Biochemist: The target is bacterial shikimate kinase: MARQSNLILVGFMGTGKTVVGQAAARTLGFTYVDTDDLIEQRAGKVIARIFAEDGEPHFRDLETDAIRSLASLDRHVVATGGGCVQRDENWQAMRQAGLVVCLAARPEVIYDRTRGETHRPLLQTPEPLARIRELLARRAPFYARADHTIDTSELTVDQVVACLLDLWNA

The starting nanobody, numbered sequentially, is: QVQLVESGGGLVQAGGSLRLSCAASGFTIGRGQIAWFRRAPGKEREFVAAIRLKGGRTFYTDSVKGRFTISRDHAKNTVSLQMNSLRPEDTAVYYCATLNPDIREFYWGQGTRVTVSA

Predicted structure:
């Protein structure tokens, strides 16, 4: 089967992986899964506990284990964490498990979208946009490895889903 | 820069209630979690409760389930820990921690002391 019959979404935070992934799954008749949920299920504890008790390197190993487990899935839309793309072995596992699509957006769009979400700090930092630009620039070579990239900056959720469906059926 | 400020600690009688607050200043989006940990005198820090900022899912250690409630106050952009039916065993310094693994952020507050007297 082409691409292991899963649709795998990568991308920086605030690019819509959750909302787009859920909508794409509904439209395709696929099951939606988030790798954070797989990590917590497999570890038996929440990610904040994993970091505090076991450390970030161990969390990243658990993240790799969750990504490797995608090979056993079929007809899923998978949302991944924004940092998982920095490990080569995660790319091998994702490519074997399905079609890998990056959801991208301009830094100012990411900033605006995240300001409107339920996760806002009480006080704004003076340079949040500069931080987003720096992190995106650092991660750009990793995201470029995806099979396809959709710039979501000027698109609605439905328009992004339509792009995903076109890529899936190509 | 993310800063965490805990408040609401103090002295309370057993059976009483306290409400702890954690205010985070800084940039946090996506996979963020806020958690409460505590350290009793002579003991290691232990997990108490967490809330995932996306979706609001909550988690509790067994010894506090049904007595403590973690919640988000959208108007004040804070996370609170409502502690009811307090016991002397709940005496500890309570620490707020924020986590965003997408940008490798994990920060601790300085802690707030809770003392539950018999």
């Amino acid at each position: 089967m082409a691409r292991q019959s899963n649709l795998i979404l990568v991308g920086f935070m605030g690019t819509g992986k959750t909302v787009v992934g859920q909508a794409a799954a509904r439209t395709l008749g696929f099951t939606y899964v988030d790798t954070d949920d797989l990590i917590e299920q497999r570890a038996g504890k929440v990610i904040a506990r994993i970091f505090a008790e076991d450390g970030e390197p161990h969390f990243r190993d658990l993240e790799t284990d969750a990504i490797r487990s995608l090979a056993s899935l079929d007809r899923h839309v998978v949302a991944t964490g924004g940092g998982c793309v920095q490990r080569d072995e995660n790319w091998q596992a994702m490519r074997q498990a399905g079609l890998v699509v990056c959801l991208a957006a301009r830094p100012e769009v990411i900033y605006d979208r995240t300001r409107g979400e339920t996760h806002r700090p009480l006080l704004q930092t003076p340079e949040p946009l500069a931080r987003i630009r720096e992190l995106l620039a650092r991660r750009a070579p990793f995201y470029a490895r995806a099979d396809h990239t959709i710039d979501t900056s000027e698109l609605t959720v439905d328009q992004v889903v339509a792009c995903l469906l076109d890529l899936w059926n190509a | 820069q993310v800063q965490l400020v805990e408040s609401g600690g103090g002295l309370v009688q057993a059976g009483g209630s306290l409400r702890l607050s954690c205010a985070a200043s800084g940039f946090t989006i996506g996979r963020g979690q806020i958690a409460w940990f505590r350290r009793a005198p002579g003991k290691e820090r232990e997990f108490v409760a967490a809330i995932r900022l996306k979706g609001g899912r909550t988690f509790y250690t067994d010894s506090v389930k049904g007595r403590f409630t973690i919640s988000r106050d959208h108007a004040k952009n804070t996370v609170s820990l409502q502690m009811n039916s307090l016991r002397p065993e709940d005496t500890a310094v309570y620490y707020c921690a924020t986590l965003n693994p997408d940008i490798r952020e994990f920060y601790w507050g300085q802690g707030t002391r809770v003392t539950v007297s018999a």

Structural biologist: Every structure and binding outcome here is computed rather than measured.

Biochemist: What does Gln33His do in the binder's CDR1?

Structural biologist: Gln33 hydrogen-bonds to the target's Glu40 and Ala48 backbone. With histidine, predicted binding is reduced. The ring only grazes both residues, probably because it cannot reproduce the amide's hydrogen-bonding geometry.

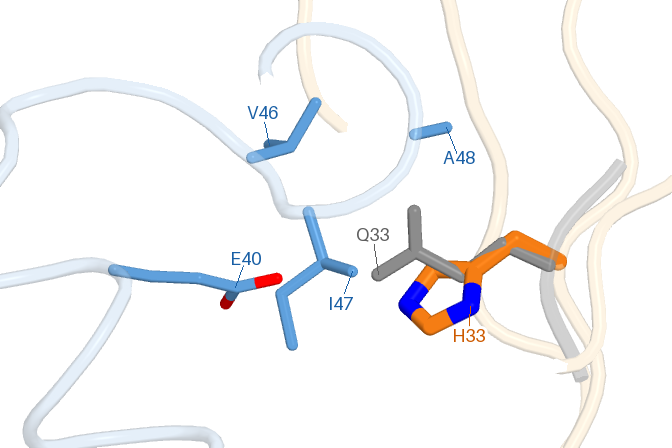
Gln33His near target Glu40 and Ala48, with the old side chain gray, the new one orange and target residues blue. Dashes in these pictures mark polar contacts in a single prediction; the text counts only contacts that most of the models share.

Biochemist: And Ala50Tyr in CDR2?

Structural biologist: Ala50 lightly brushes target Val46. The modelled interface deteriorates sharply, and no reliable binding mode emerges. There is probably too little room for tyrosine.

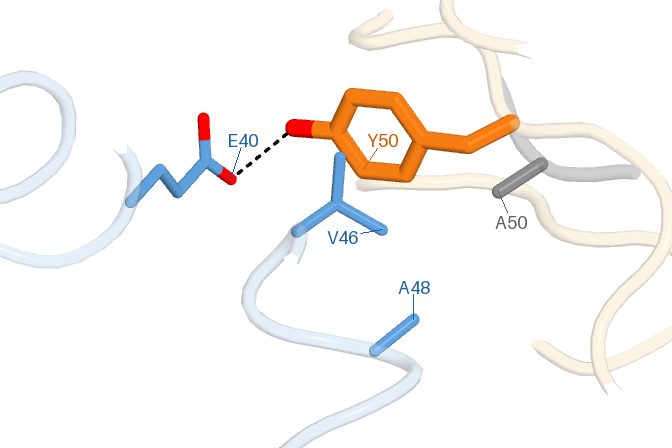
Ala50Tyr near target Glu40, Val46 and Ala48.

Biochemist: What about Asp102Lys in CDR3?

Structural biologist: Asp102 hydrogen-bonds to the backbone of target Gly82, and through its own backbone to target Arg139. Predicted affinity is far lower, and the binder's placement becomes uncertain. A long, positive side chain likely suits neither backbone amides nor a nearby arginine.

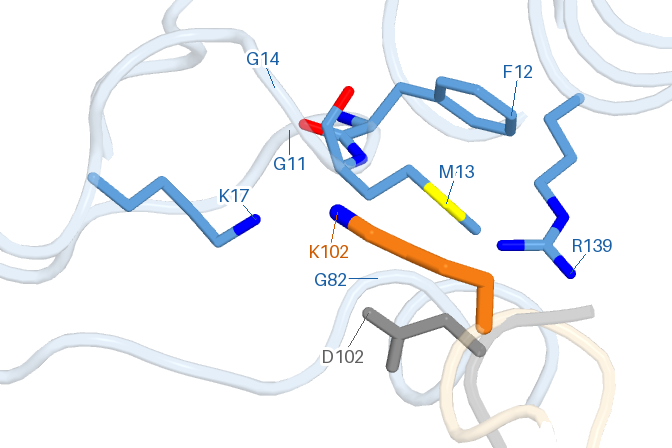
Asp102Lys laid onto the parent's pose, near target Lys17, Gly82 and Arg139.

Biochemist: How does Arg104Leu fare in the same loop?

Structural biologist: Arg104 forms a salt bridge with target Glu56. Predicted binding is essentially unchanged, so the parent sequence stays. Leucine rests against target Phe51 and Glu56, and binder Pro101 reaches target Ile47, while contacts with target Thr18 and Met13 are lost. Gains and losses may cancel.

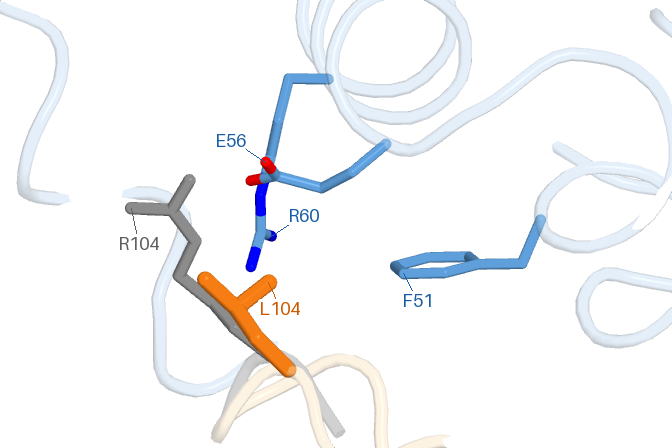
Arg104Leu near target Phe51, Glu56 and Arg60.

Biochemist: And Phe59Leu in CDR2?

Structural biologist: The binder's Phe59 lies against target Val46. Leucine is predicted to diminish binding greatly. No trustworthy pose remains, which suggests that a smaller hydrophobic group cannot replace the ring's broad face.

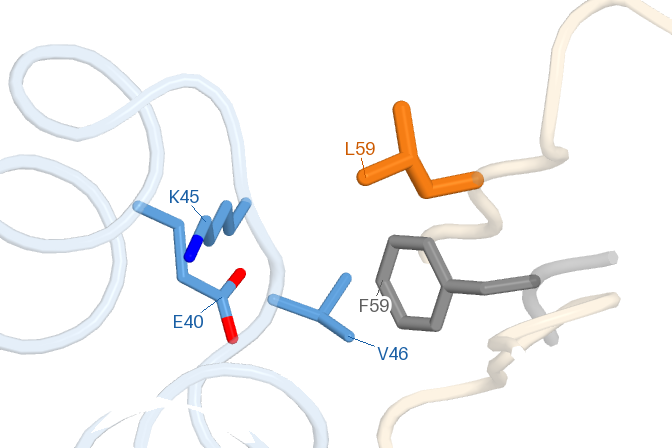
Binder Phe59Leu near target Glu40, Lys45 and Val46.

Biochemist: What happens with Thr28Asn in CDR1?

Structural biologist: Thr28 has no consistent contact with the target. Predicted affinity is about the same, and the substitution is not kept. Asparagine finds no partner either, presumably making this a neutral polar exchange.

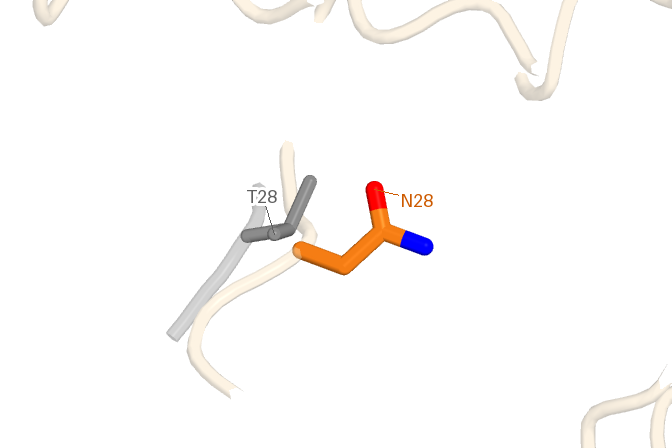
Thr28Asn, with no target residue close enough to draw.

Biochemist: And Thr28Ile?

Structural biologist: Replacing that same unengaged threonine is predicted to boost binding, and this design becomes the parent sequence. Isoleucine meets target Met13 and Arg131. The added nonpolar contact probably outweighs a lost hydrogen bond between binder Lys54 and target Thr18.

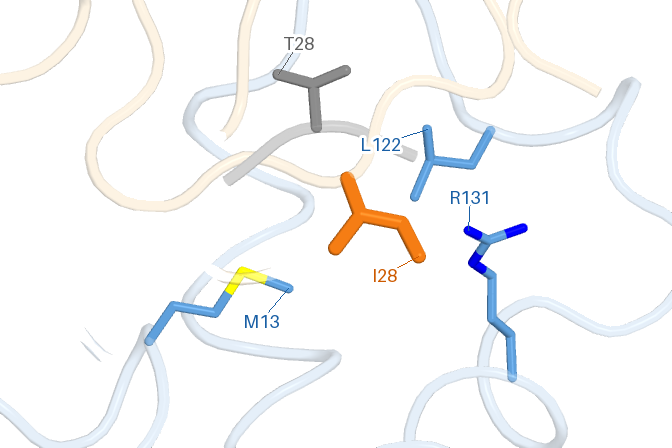
Thr28Ile near target Met13, Leu122 and Arg131.

Biochemist: What does Arg104Ala do on that background?

Structural biologist: Arg104 pairs with target Glu56 but also sits near the positive target Arg60. Predicted binding is improved, so alanine is carried forward. It touches target Phe51 and Glu56, and the pose shifts: binder Pro101 gains target Ile47, while binder Ile28 and Asn77 lose their contacts. Relief of charge repulsion may contribute, but leucine also removes the charge without benefit in the earlier parent, so small size may matter too.

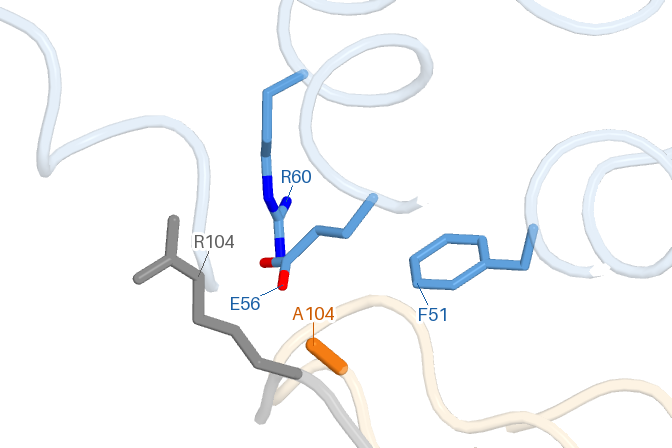
Arg104Ala near target Phe51, Glu56 and Arg60.

Biochemist: How about Ala35Lys in CDR1?

Structural biologist: Ala35 just reaches target Ala48. Lysine is expected to hurt badly, and the binder cannot be placed with confidence. A long, charged side chain probably does not fit so close to the target helix.

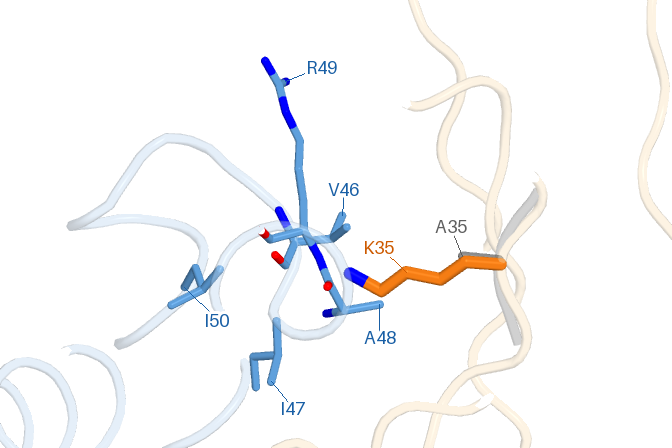
Ala35Lys laid onto the parent's pose, near target Ile47, Ala48 and Arg49.

Biochemist: And Arg52Lys in CDR2?

Structural biologist: Arg52 makes salt bridges with target Asp37 and Glu40. Predicted binding is effectively unchanged, and arginine stays. Lysine preserves both bridges, so the charge seems to matter more than the group carrying it.

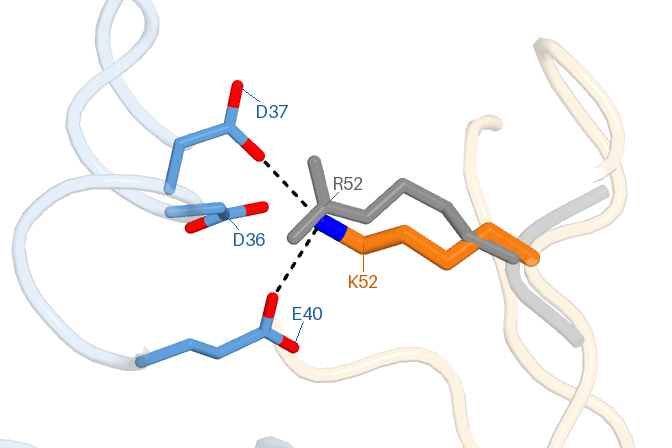
Arg52Lys near target Asp36, Asp37 and Glu40.

Biochemist: What about Phe106Val in CDR3?

Structural biologist: Phe106 leans on target Phe51 and Ala52. Predicted affinity is lower with valine, which retains only Phe51 as the pose shifts. Its branching next to the backbone may sit awkwardly in this loop.

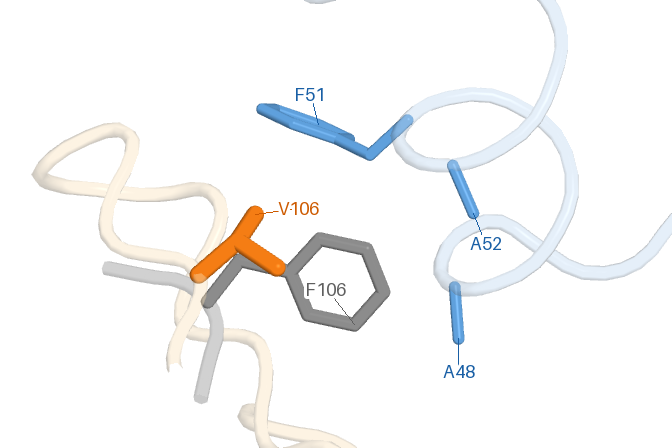
Phe106Val near target Ala48, Phe51 and Ala52.

Biochemist: And Gly30Glu in CDR1?

Structural biologist: Gly30 skims target Met13 and Thr114. The modelled interface deteriorates, although glutamate hydrogen-bonds to the backbone of target Gly14 and binder Phe106 gains target Ala48. These contacts do not explain the decline; the loop may need glycine's flexibility.

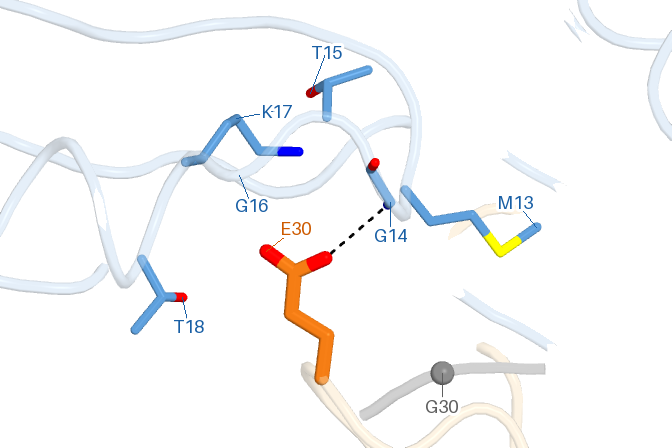
Gly30Glu near target Met13 and Gly14, with the old binder laid onto the new pose.

Biochemist: What does Leu53Val do in CDR2?

Structural biologist: Leu53 makes no lasting target contact. Valine is expected to help, and it joins the parent sequence. It has no steady partner either, but binder Asp102 gains contact with target Gly81 and a backbone hydrogen bond to target Arg60. The benefit is presumably indirect, through how the loops settle.

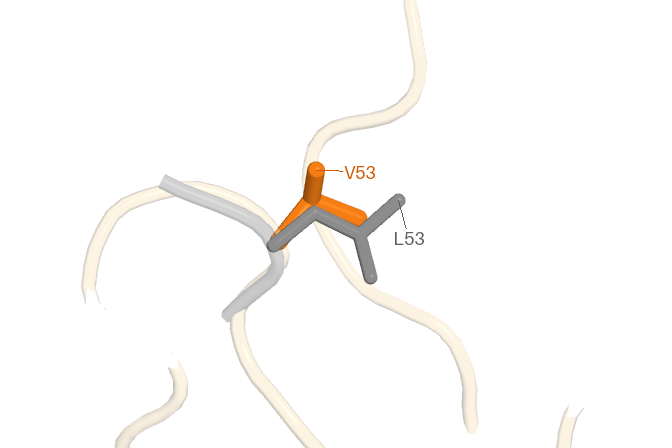
Leu53Val, with no target residue near enough to show.

Biochemist: How does Pro101Val fare in CDR3?

Structural biologist: Pro101 nestles among target Ile47, Phe51 and Phe59, and its backbone hydrogen-bonds to target Arg60. Predicted binding is reduced. Valine keeps all of these except Phe51, while elsewhere the binder gains a salt bridge to target Asp36 but loses contacts with target Thr18, Tyr111 and Arg131. Proline's ring may both fit the patch and hold the loop's shape.

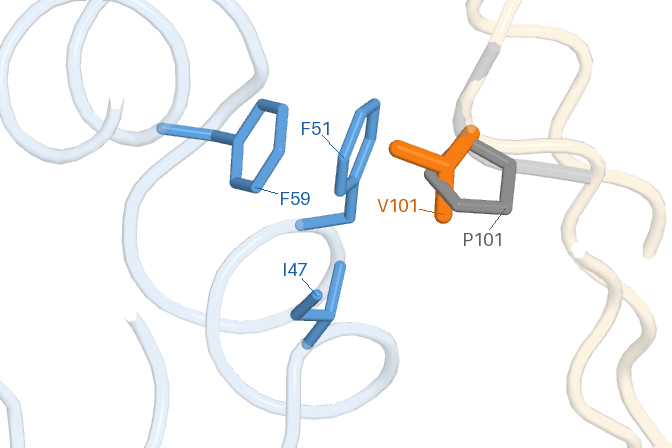
Pro101Val near target Ile47, Phe51 and Phe59.

Biochemist: And Pro101Gly?

Structural biologist: Taking proline out of that same hydrophobic patch is predicted to diminish binding. Glycine has only a glancing contact with target Arg60, and binder Lys54 and Leu99 lose target Asp34 and Ala48, respectively. Missing packing and a looser loop are the likely causes.

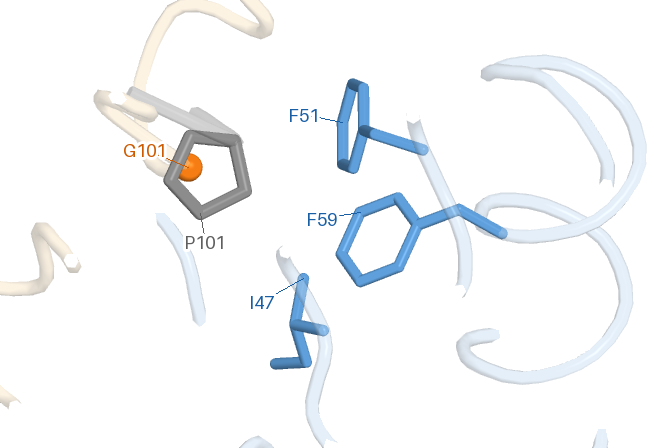
Pro101Gly near target Ile47, Phe51 and Phe59.

Biochemist: What about Phe106Gln?

Structural biologist: In the parent sequence, Phe106 still covers target Phe51 and Ala52. Predicted affinity holds roughly level, and phenylalanine stays. Glutamine only brushes those residues and target Ala48, and binder Asp102 loses target Gly81. The ring thus seems dispensable, and valine's penalty more likely reflects its shape.

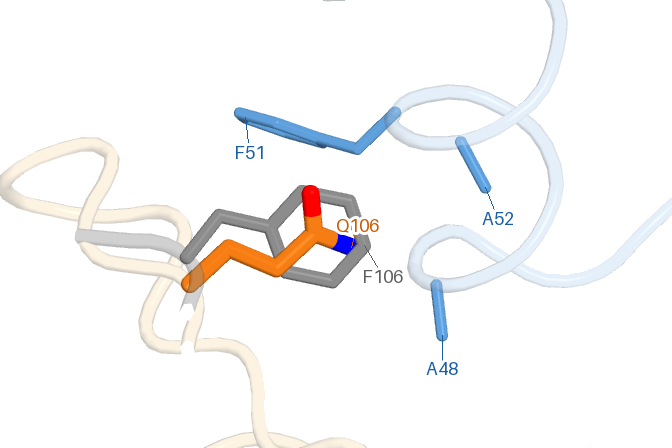
Phe106Gln near target Ala48, Phe51 and Ala52.

Biochemist: And Pro101Met?

Structural biologist: This replaces the proline touching target Ile47, Phe51, Phe59 and Arg60, and it is expected to hurt. Methionine contacts target Asp36 and Ile47 but loses both aromatic partners and the backbone hydrogen bond. Binder Phe27 and Ile29 also lose contacts, though Arg31 and Phe106 gain some. Hydrophobicity alone apparently cannot stand in for proline's shape.

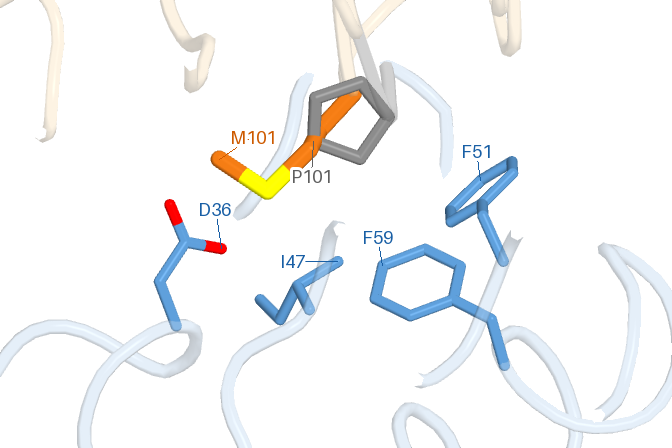
Pro101Met near target Asp36, Ile47, Phe51 and Phe59.

Biochemist: Which design is best overall?

Structural biologist: The one combining Thr28Ile, Leu53Val and Arg104Ala. Its predicted binding is greatly improved over the start, and its interface is modelled with confidence: QVQLVESGGGLVQAGGSLRLSCAASGFIIGRGQIAWFRRAPGKEREFVAAIRVKGGRTFYTDSVKGRFTISRDHAKNTVSLQMNSLRPEDTAVYYCATLNPDIAEFYWGQGTRVTVSA

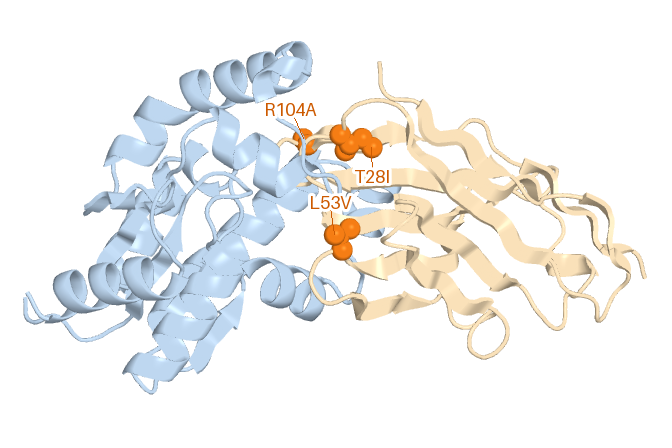
The final complex, with the target pale blue, the binder pale orange and side chains that differ from the start as orange spheres.

Biochemist: So what does this target want from a binder?

Structural biologist: The predictions favor nonpolar cover for the target stretch from Val46 to Ala52, supplied by binder Phe37, Phe47, Phe59, Leu99, Pro101 and Trp108. Of those tested, position 59 prefers its aromatic ring and 101 prefers proline. Binder Phe27, Ile29 and Ile103 cover another surface that includes target Met13, Tyr111, Ile132 and Leu135.

Among polar residues, they favor binder Gln33 for hydrogen bonds, a positive charge at 52 facing target Asp37 and Glu40, and binder Asp102 beside target Gly82. They also favor alanine at 104, valine at 53 and isoleucine at 28, although the latter two make no steady target contact in the final model.

They argue against large side chains at binder positions 35 and 50, histidine at 33, glutamate at 30, charge reversal at 102, and valine at 106, where glutamine is tolerated.